The target is a PilZ domain-containing protein from unclassified Acidobacteriota, and the sequence used here may be a single domain of it. The binding site spans several strands and their neighbouring loops.

Target sequence: MAPTETPSGERRRSARTLQKVPVQVAGQGANGQAVNEAGEAVVISAHGALVKASAELRSGSEVELENTQTRQRARFRVIWATAKPLEGKWDMGVELQAGQAAPWAGA

Starting design, a 70-residue minibinder: SSPSPKEIVENYIAIVRFDNFMLNPGKRPKASDMIRALEIFLKKVSDEKAKKYARKLKKYYEEMEELEAQ

The two are predicted to dock like this:
Amino acid sequence: MAPTETPSGERRRSARTLQKVPVQVAGQGANGQAVNEAGEAVVISAHGALVKASAELRSGSEVELENTQTRQRARFRVIWATAKPLEGKWDMGVELQAGQAAPWAGA
Amino acid sequence: SSPSPKEIVENYIAIVRFDNFMLNPGKRPKASDMIRALEIFLKKVSDEKAKKYARKLKKYYEEMEELEAQ
Repeated sequence: MAPTETPSGERRRSARTLQKVPVQVAGQGANGQAVNEAGEAVVISAHGALVKASAELRSGSEVELENTQTRQRARFRVIWATAKPLEGKWDMGVELQAGQAAPWAGA
Repeated sequence: SSPSPKEIVENYIAIVRFDNFMLNPGKRPKASDMIRALEIFLKKVSDEKAKKYARKLKKYYEEMEELEAQ
């Protein structure tokens, strides 16, 4: 048996949910300036998210996301960030750092 | 509440973009992958307002692909 202990719930095996979560985004901009502004997670999972921000974040850097509805926060790493905005927003893919609980857990 | 035609397309692309990076850690989504996903959307979806927005978004990714090639 190649897989070992995995949760048996269908929602847990999907790994992601299309759910809009308002977040405060605190991290390092691609231009080296600090970023601390409102944004929105638009696809979430236990381990990562797709986030829309009003600034381009630096790929590889740490970013803190705070769910502004619950005040839960966690540290992520920016895996990639688009360099070309669409309607004033930059997408970024973020991955939850080890030992962190996703800020939308129990949502 | 039901998503608007624009939201339908945006949600579709958001899932495609998310899956690309989650299935391939460290890989950034390519504009060409987004273009292909939108072409599939345009062939399968009949809502003309959604299709109009999907064509607009496809042009955005075509421009991004040209920038990537430079």

The target's strands present Val43, Ala49, Leu50, Trp80 and Asp91, while its loops supply Arg16, Leu18 and the stretch from Lys84 to Glu87. The binder meets this surface with helix 1, the following loop and helix 3. All structures and effects on binding described here are computed predictions, not laboratory measurements. Each candidate is compared with the working design, the best one up to that point.

## Candidate 1: Asp19Gln

Asp19Gln, in helix 1, scores below the starting design. The aspartate forms a salt bridge with target Arg16, whereas the neutral glutamine only rests against it. Losing the charge pair probably explains the drop, despite a new contact between binder Arg17 and target Leu50.

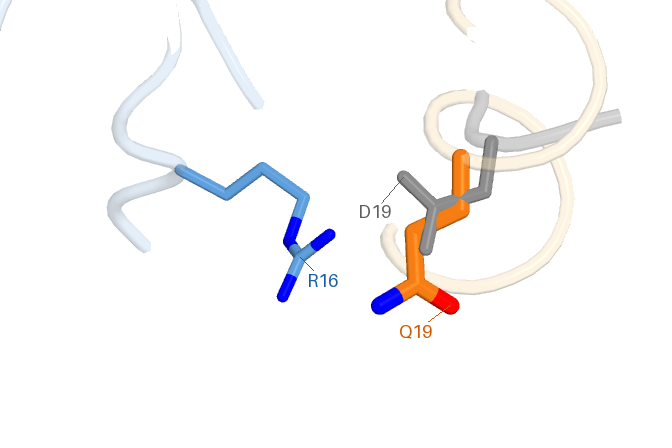
Asp19Gln beside target Arg16, with the old side chain in gray, the new one in orange and the target in blue. Throughout, dashed lines are the polar contacts of just the one model drawn; the description keeps to bonds found in a majority of the models.

## Candidate 2: Ile15Leu

Ile15Leu, in helix 1, leaves predicted binding essentially unchanged and is not kept. Leucine preserves the contacts with target Arg16 and Leu18 and also reaches Val43. Either aliphatic side chain appears to cover this patch adequately.

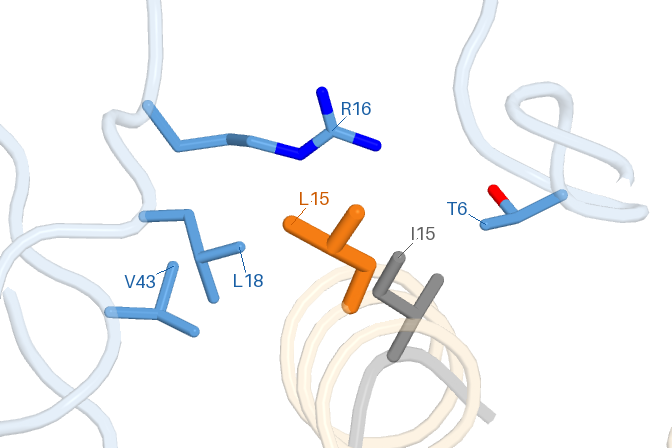
Ile15Leu with target Arg16, Leu18 and Val43.

## Candidate 3: Pro29Ile

With Pro29Ile in its loop, the design is predicted to bind far worse. Proline lies against target Trp80, but the variant cannot be placed reliably, so its contacts are unknown. The rigid proline ring may both shape the loop and fit against the indole.

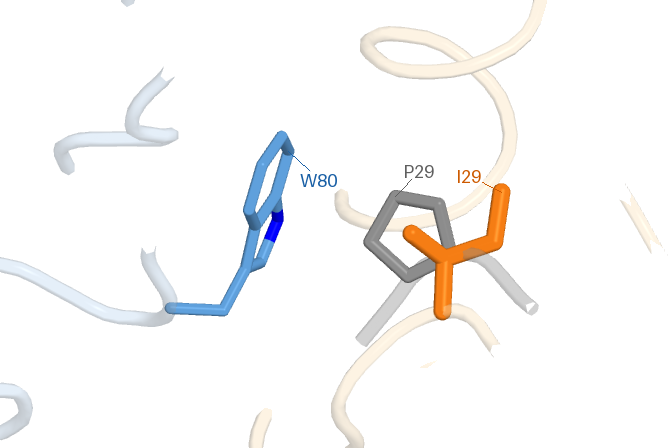
Pro29Ile next to target Trp80.

## Candidate 4: Phe18Ile

Phe18Ile, in helix 1, scores far below the working design. The phenyl ring sits among target Arg16, Val43, Gly48 and Ala49, while the variant has no dependable docked position. A shorter, β-branched side chain probably cannot fill the same space.

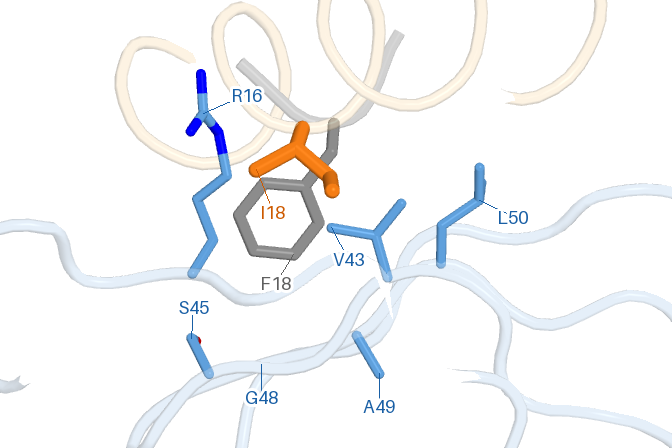
Phe18Ile overlaid on the earlier design's pose, with target Arg16, Val43, Gly48 and Ala49.

## Candidate 5: Arg17Gln

Arg17Gln, in helix 1, is predicted to bind better and enters the working design. Arginine touches target Trp80 and forms a salt bridge with Asp91. Glutamine gives up that bridge, keeps Trp80 and adds Leu50. A compact, neutral side chain may suit this partly hydrophobic strand surface better than a long, charged one.

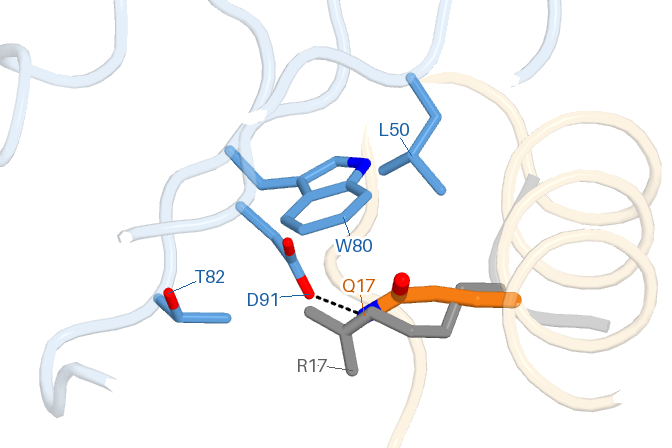
Arg17Gln among target Leu50, Trp80 and Asp91.

## Candidate 6: Arg28Lys

The loop change Arg28Lys scores above the working design and is carried forward. Arginine contacts target Trp80 and hydrogen-bonds to the backbone of Ala81. Lysine loses that bond and lies along Trp80 and Thr82, where its slimmer tip may fit more easily while retaining the positive charge.

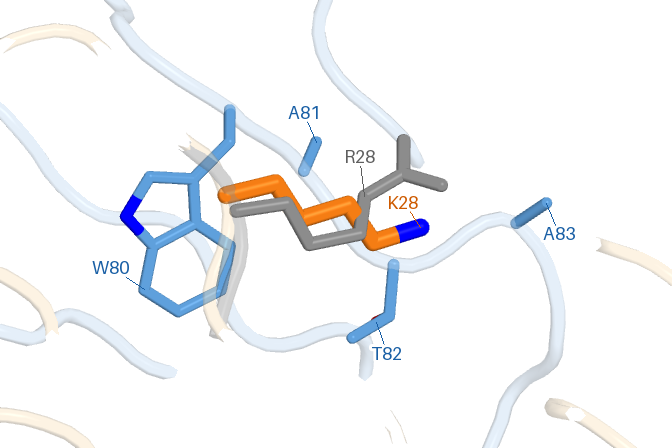
Arg28Lys with target Trp80, Ala81 and Thr82.

## Candidate 7: Ile15Leu

Ile15Leu, now alongside binder Gln17 and Lys28, scores level with the working design. Leucine again adds target Val43 to the Arg16 and Leu18 contacts without a predicted benefit, so isoleucine stays.

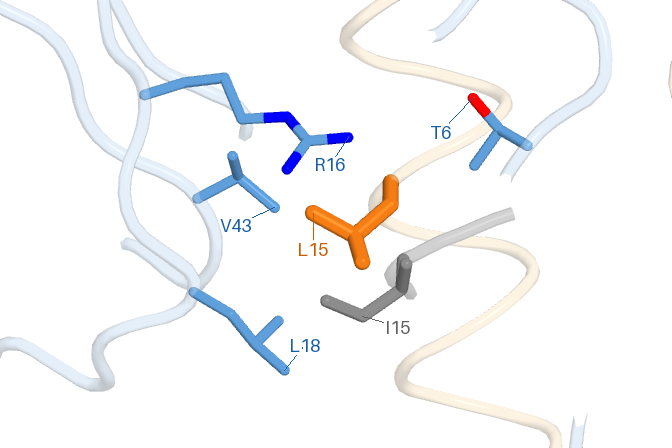
Ile15Leu near target Thr6, Arg16, Leu18 and Val43.

## Candidate 8: Tyr60Phe

Tyr60Phe, in helix 3, is predicted to bind worse. Both rings lie against target Lys84, Pro85 and Leu86, but only tyrosine can hydrogen-bond to the Lys84 backbone. Because the change removes just the hydroxyl, that bond is the likely source of the difference.

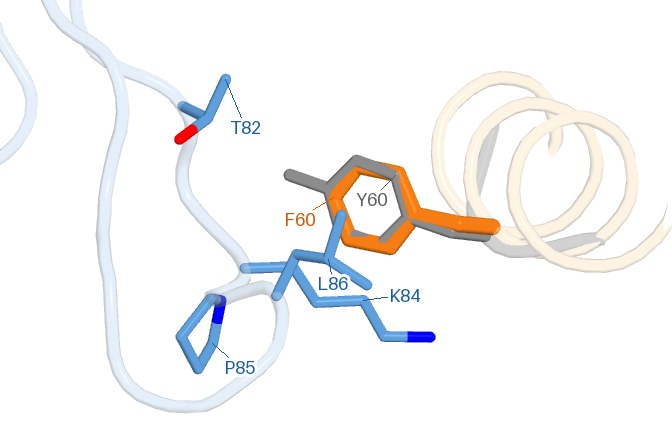
Tyr60Phe beside target Lys84, Pro85 and Leu86.

## Candidate 9: Gln17Tyr

Gln17Tyr scores far below the working design. Tyrosine stays against target Trp80 but exchanges the Leu50 contact for one with Asp91. Elsewhere, binder Leu23 gains target Arg11, while binder Phe18 and Glu63 lose their packing against target Ser45 and Lys84, respectively. These scattered shifts suggest that the bulky ring disturbs how the binder sits.

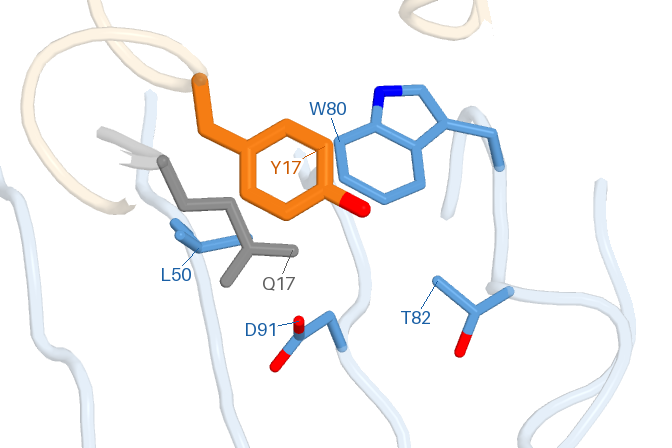
Gln17Tyr with target Leu50, Trp80 and Asp91.

## Candidate 10: Asn11Trp

Predicted binding is worse with Asn11Trp in helix 1. Asparagine and tryptophan both touch target Leu18, and the much larger side chain finds no new partner. The contacts do not explain the decline.

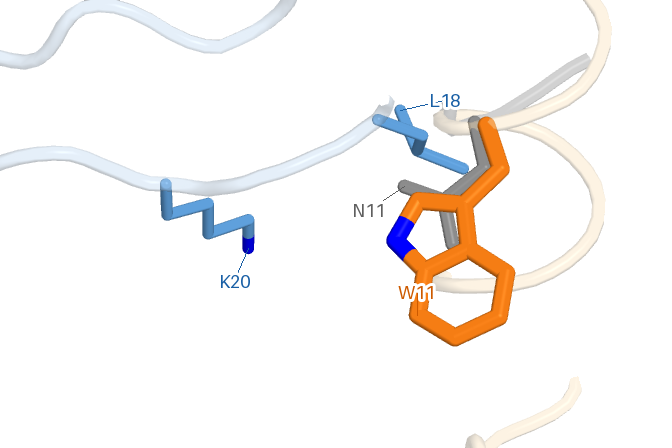
Asn11Trp near target Leu18 and Lys20.

## Candidate 11: Tyr53Phe

Tyr53Phe, in helix 3, scores about the same as the working design and is not adopted. Tyrosine only grazes target Leu86 and Glu87, and phenylalanine makes no consistent contact. The hydroxyl seems dispensable at this edge of the interface.

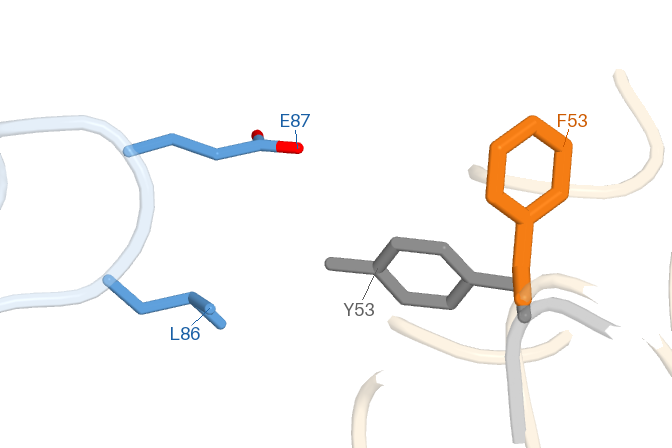
Tyr53Phe with target Leu86 and Glu87.

## Candidate 12: Tyr53Ala

Tyr53Ala makes no appreciable difference to predicted binding. Alanine does not maintain even the glancing contact with target Leu86 and Glu87, which suggests that the ring itself contributes little. The working design retains tyrosine.

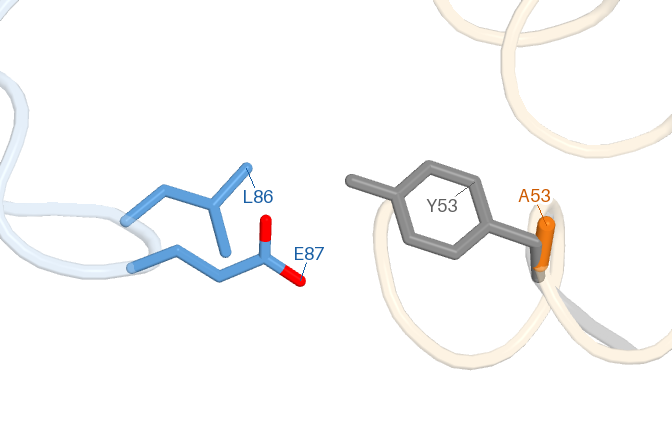
Tyr53Ala with target Leu86 and Glu87.

## Candidate 13: Phe21Gln

Phe21Gln, in helix 1, scores below the working design. Phenylalanine spreads across target Ile79, Trp80, Gly93, Val94 and Glu95. Glutamine hydrogen-bonds to Trp80 and otherwise touches only Gly93. The polar bond apparently cannot replace broad aromatic coverage of the strands.

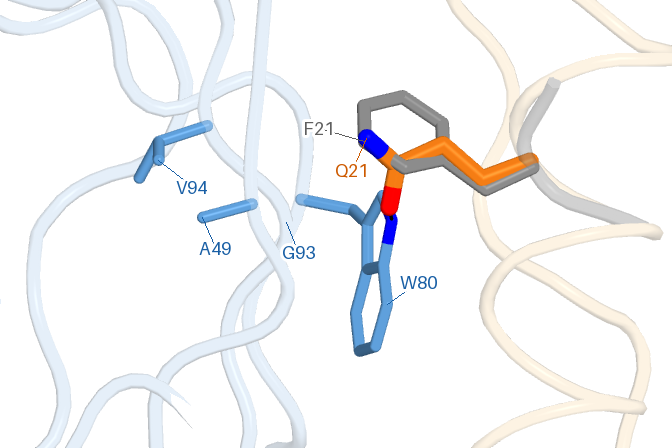
Phe21Gln with target Trp80, Gly93 and Val94, the old binder overlaid on the new pose.

## Candidate 14: Tyr60Leu

A design carrying Tyr60Leu is predicted to bind worse. Leucine keeps target Leu86 but loses Pro85 and Lys84, including the backbone hydrogen bond, and binder Glu63 no longer nestles against target Lys84. Binder Tyr61 and Met64 now reach target Leu86, and binder Lys28 bonds to the backbone of target Ala81. These gains seem insufficient to offset the losses around Lys84.

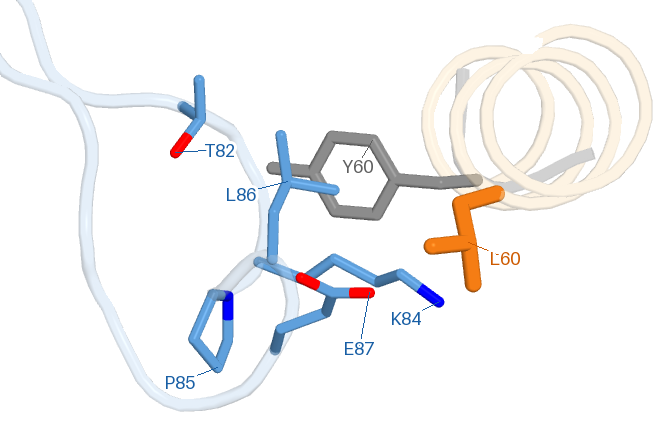
Tyr60Leu beside target Lys84, Pro85 and Leu86.

## Candidate 15: Phe21Trp

Phe21Trp scores above the working design and is kept. Tryptophan retains target Ile79, Trp80, Gly93 and Val94 but not Glu95, and binder Phe18 loses touch with target Ser45 and Gly48. The contacts alone do not account for the gain. The broader indole may cover more of the strand surface where Gly93, lacking a side chain, leaves room.

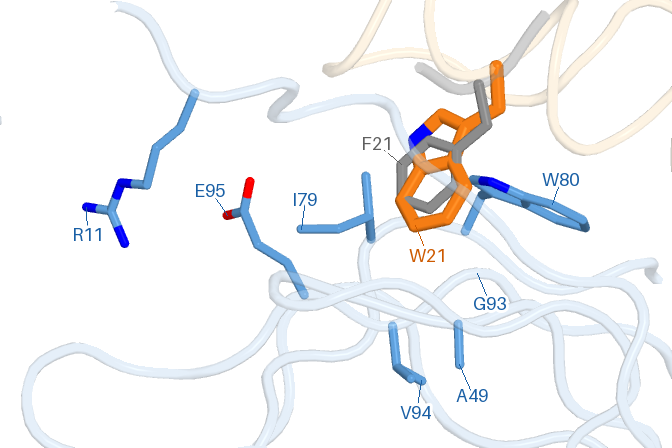
Phe21Trp among target Ile79, Trp80, Gly93, Val94 and Glu95.

## Candidate 16: Tyr60Glu

Tyr60Glu scores on a par with the working design and is not carried forward. Glutamate keeps target Leu86, loses Pro85 and replaces the backbone hydrogen bond to Lys84 with a salt bridge. Binder Lys28 gains target Ala81 and binder Tyr53 gains target Glu87, while binder Gln17 and Leu57 lose target Leu50 and Leu86, respectively. A polar link to Lys84 may be what tyrosine and glutamate provide here and phenylalanine and leucine lack.

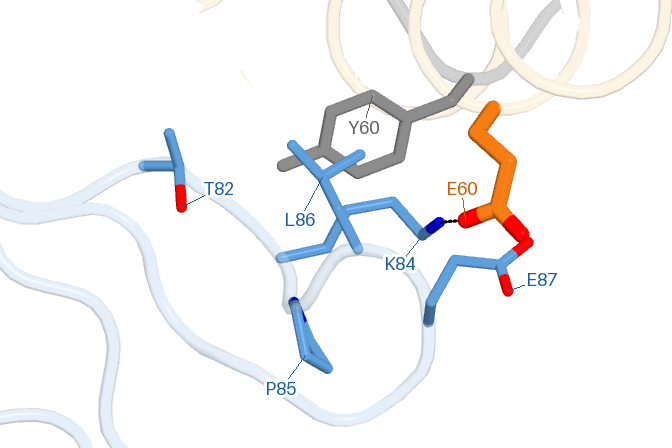
Tyr60Glu with target Lys84, Pro85, Leu86 and Glu87.

## Final design

The best design combines Arg17Gln, Arg28Lys and Phe21Trp. It scores far above the starting design, and its interface is predicted with confidence.

Final sequence: SSPSPKEIVENYIAIVQFDNWMLNPGKKPKASDMIRALEIFLKKVSDEKAKKYARKLKKYYEEMEELEAQ

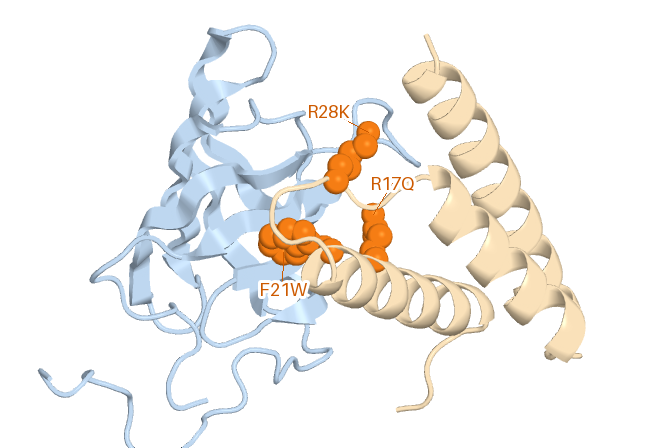
The final complex, with the target in pale blue, the binder in pale orange and the changed side chains Gln17, Trp21 and Lys28 as orange spheres.

## What the predictions favor

On the target's strands, the predictions favor aromatic side chains from binder helix 1: phenylalanine at 18 against target Val43 and Ala49, and tryptophan at 21 over target Trp80 and Gly93. Around Trp80 they also prefer a compact glutamine at binder position 17, lysine at 28 and proline at 29.

At the target's loops, they favor polar partners. Binder Asp19 pairs with target Arg16, and binder position 60 engages target Lys84 through either a tyrosine hydrogen bond or a glutamate salt bridge. Binder position 15 accepts isoleucine or leucine, and position 53 tolerates even alanine.

The changes most to avoid are isoleucine at binder position 18 or 29 and tyrosine at 17. Smaller but clear predicted penalties follow from glutamine at 19 or 21, tryptophan at 11, and the nonpolar phenylalanine or leucine at 60.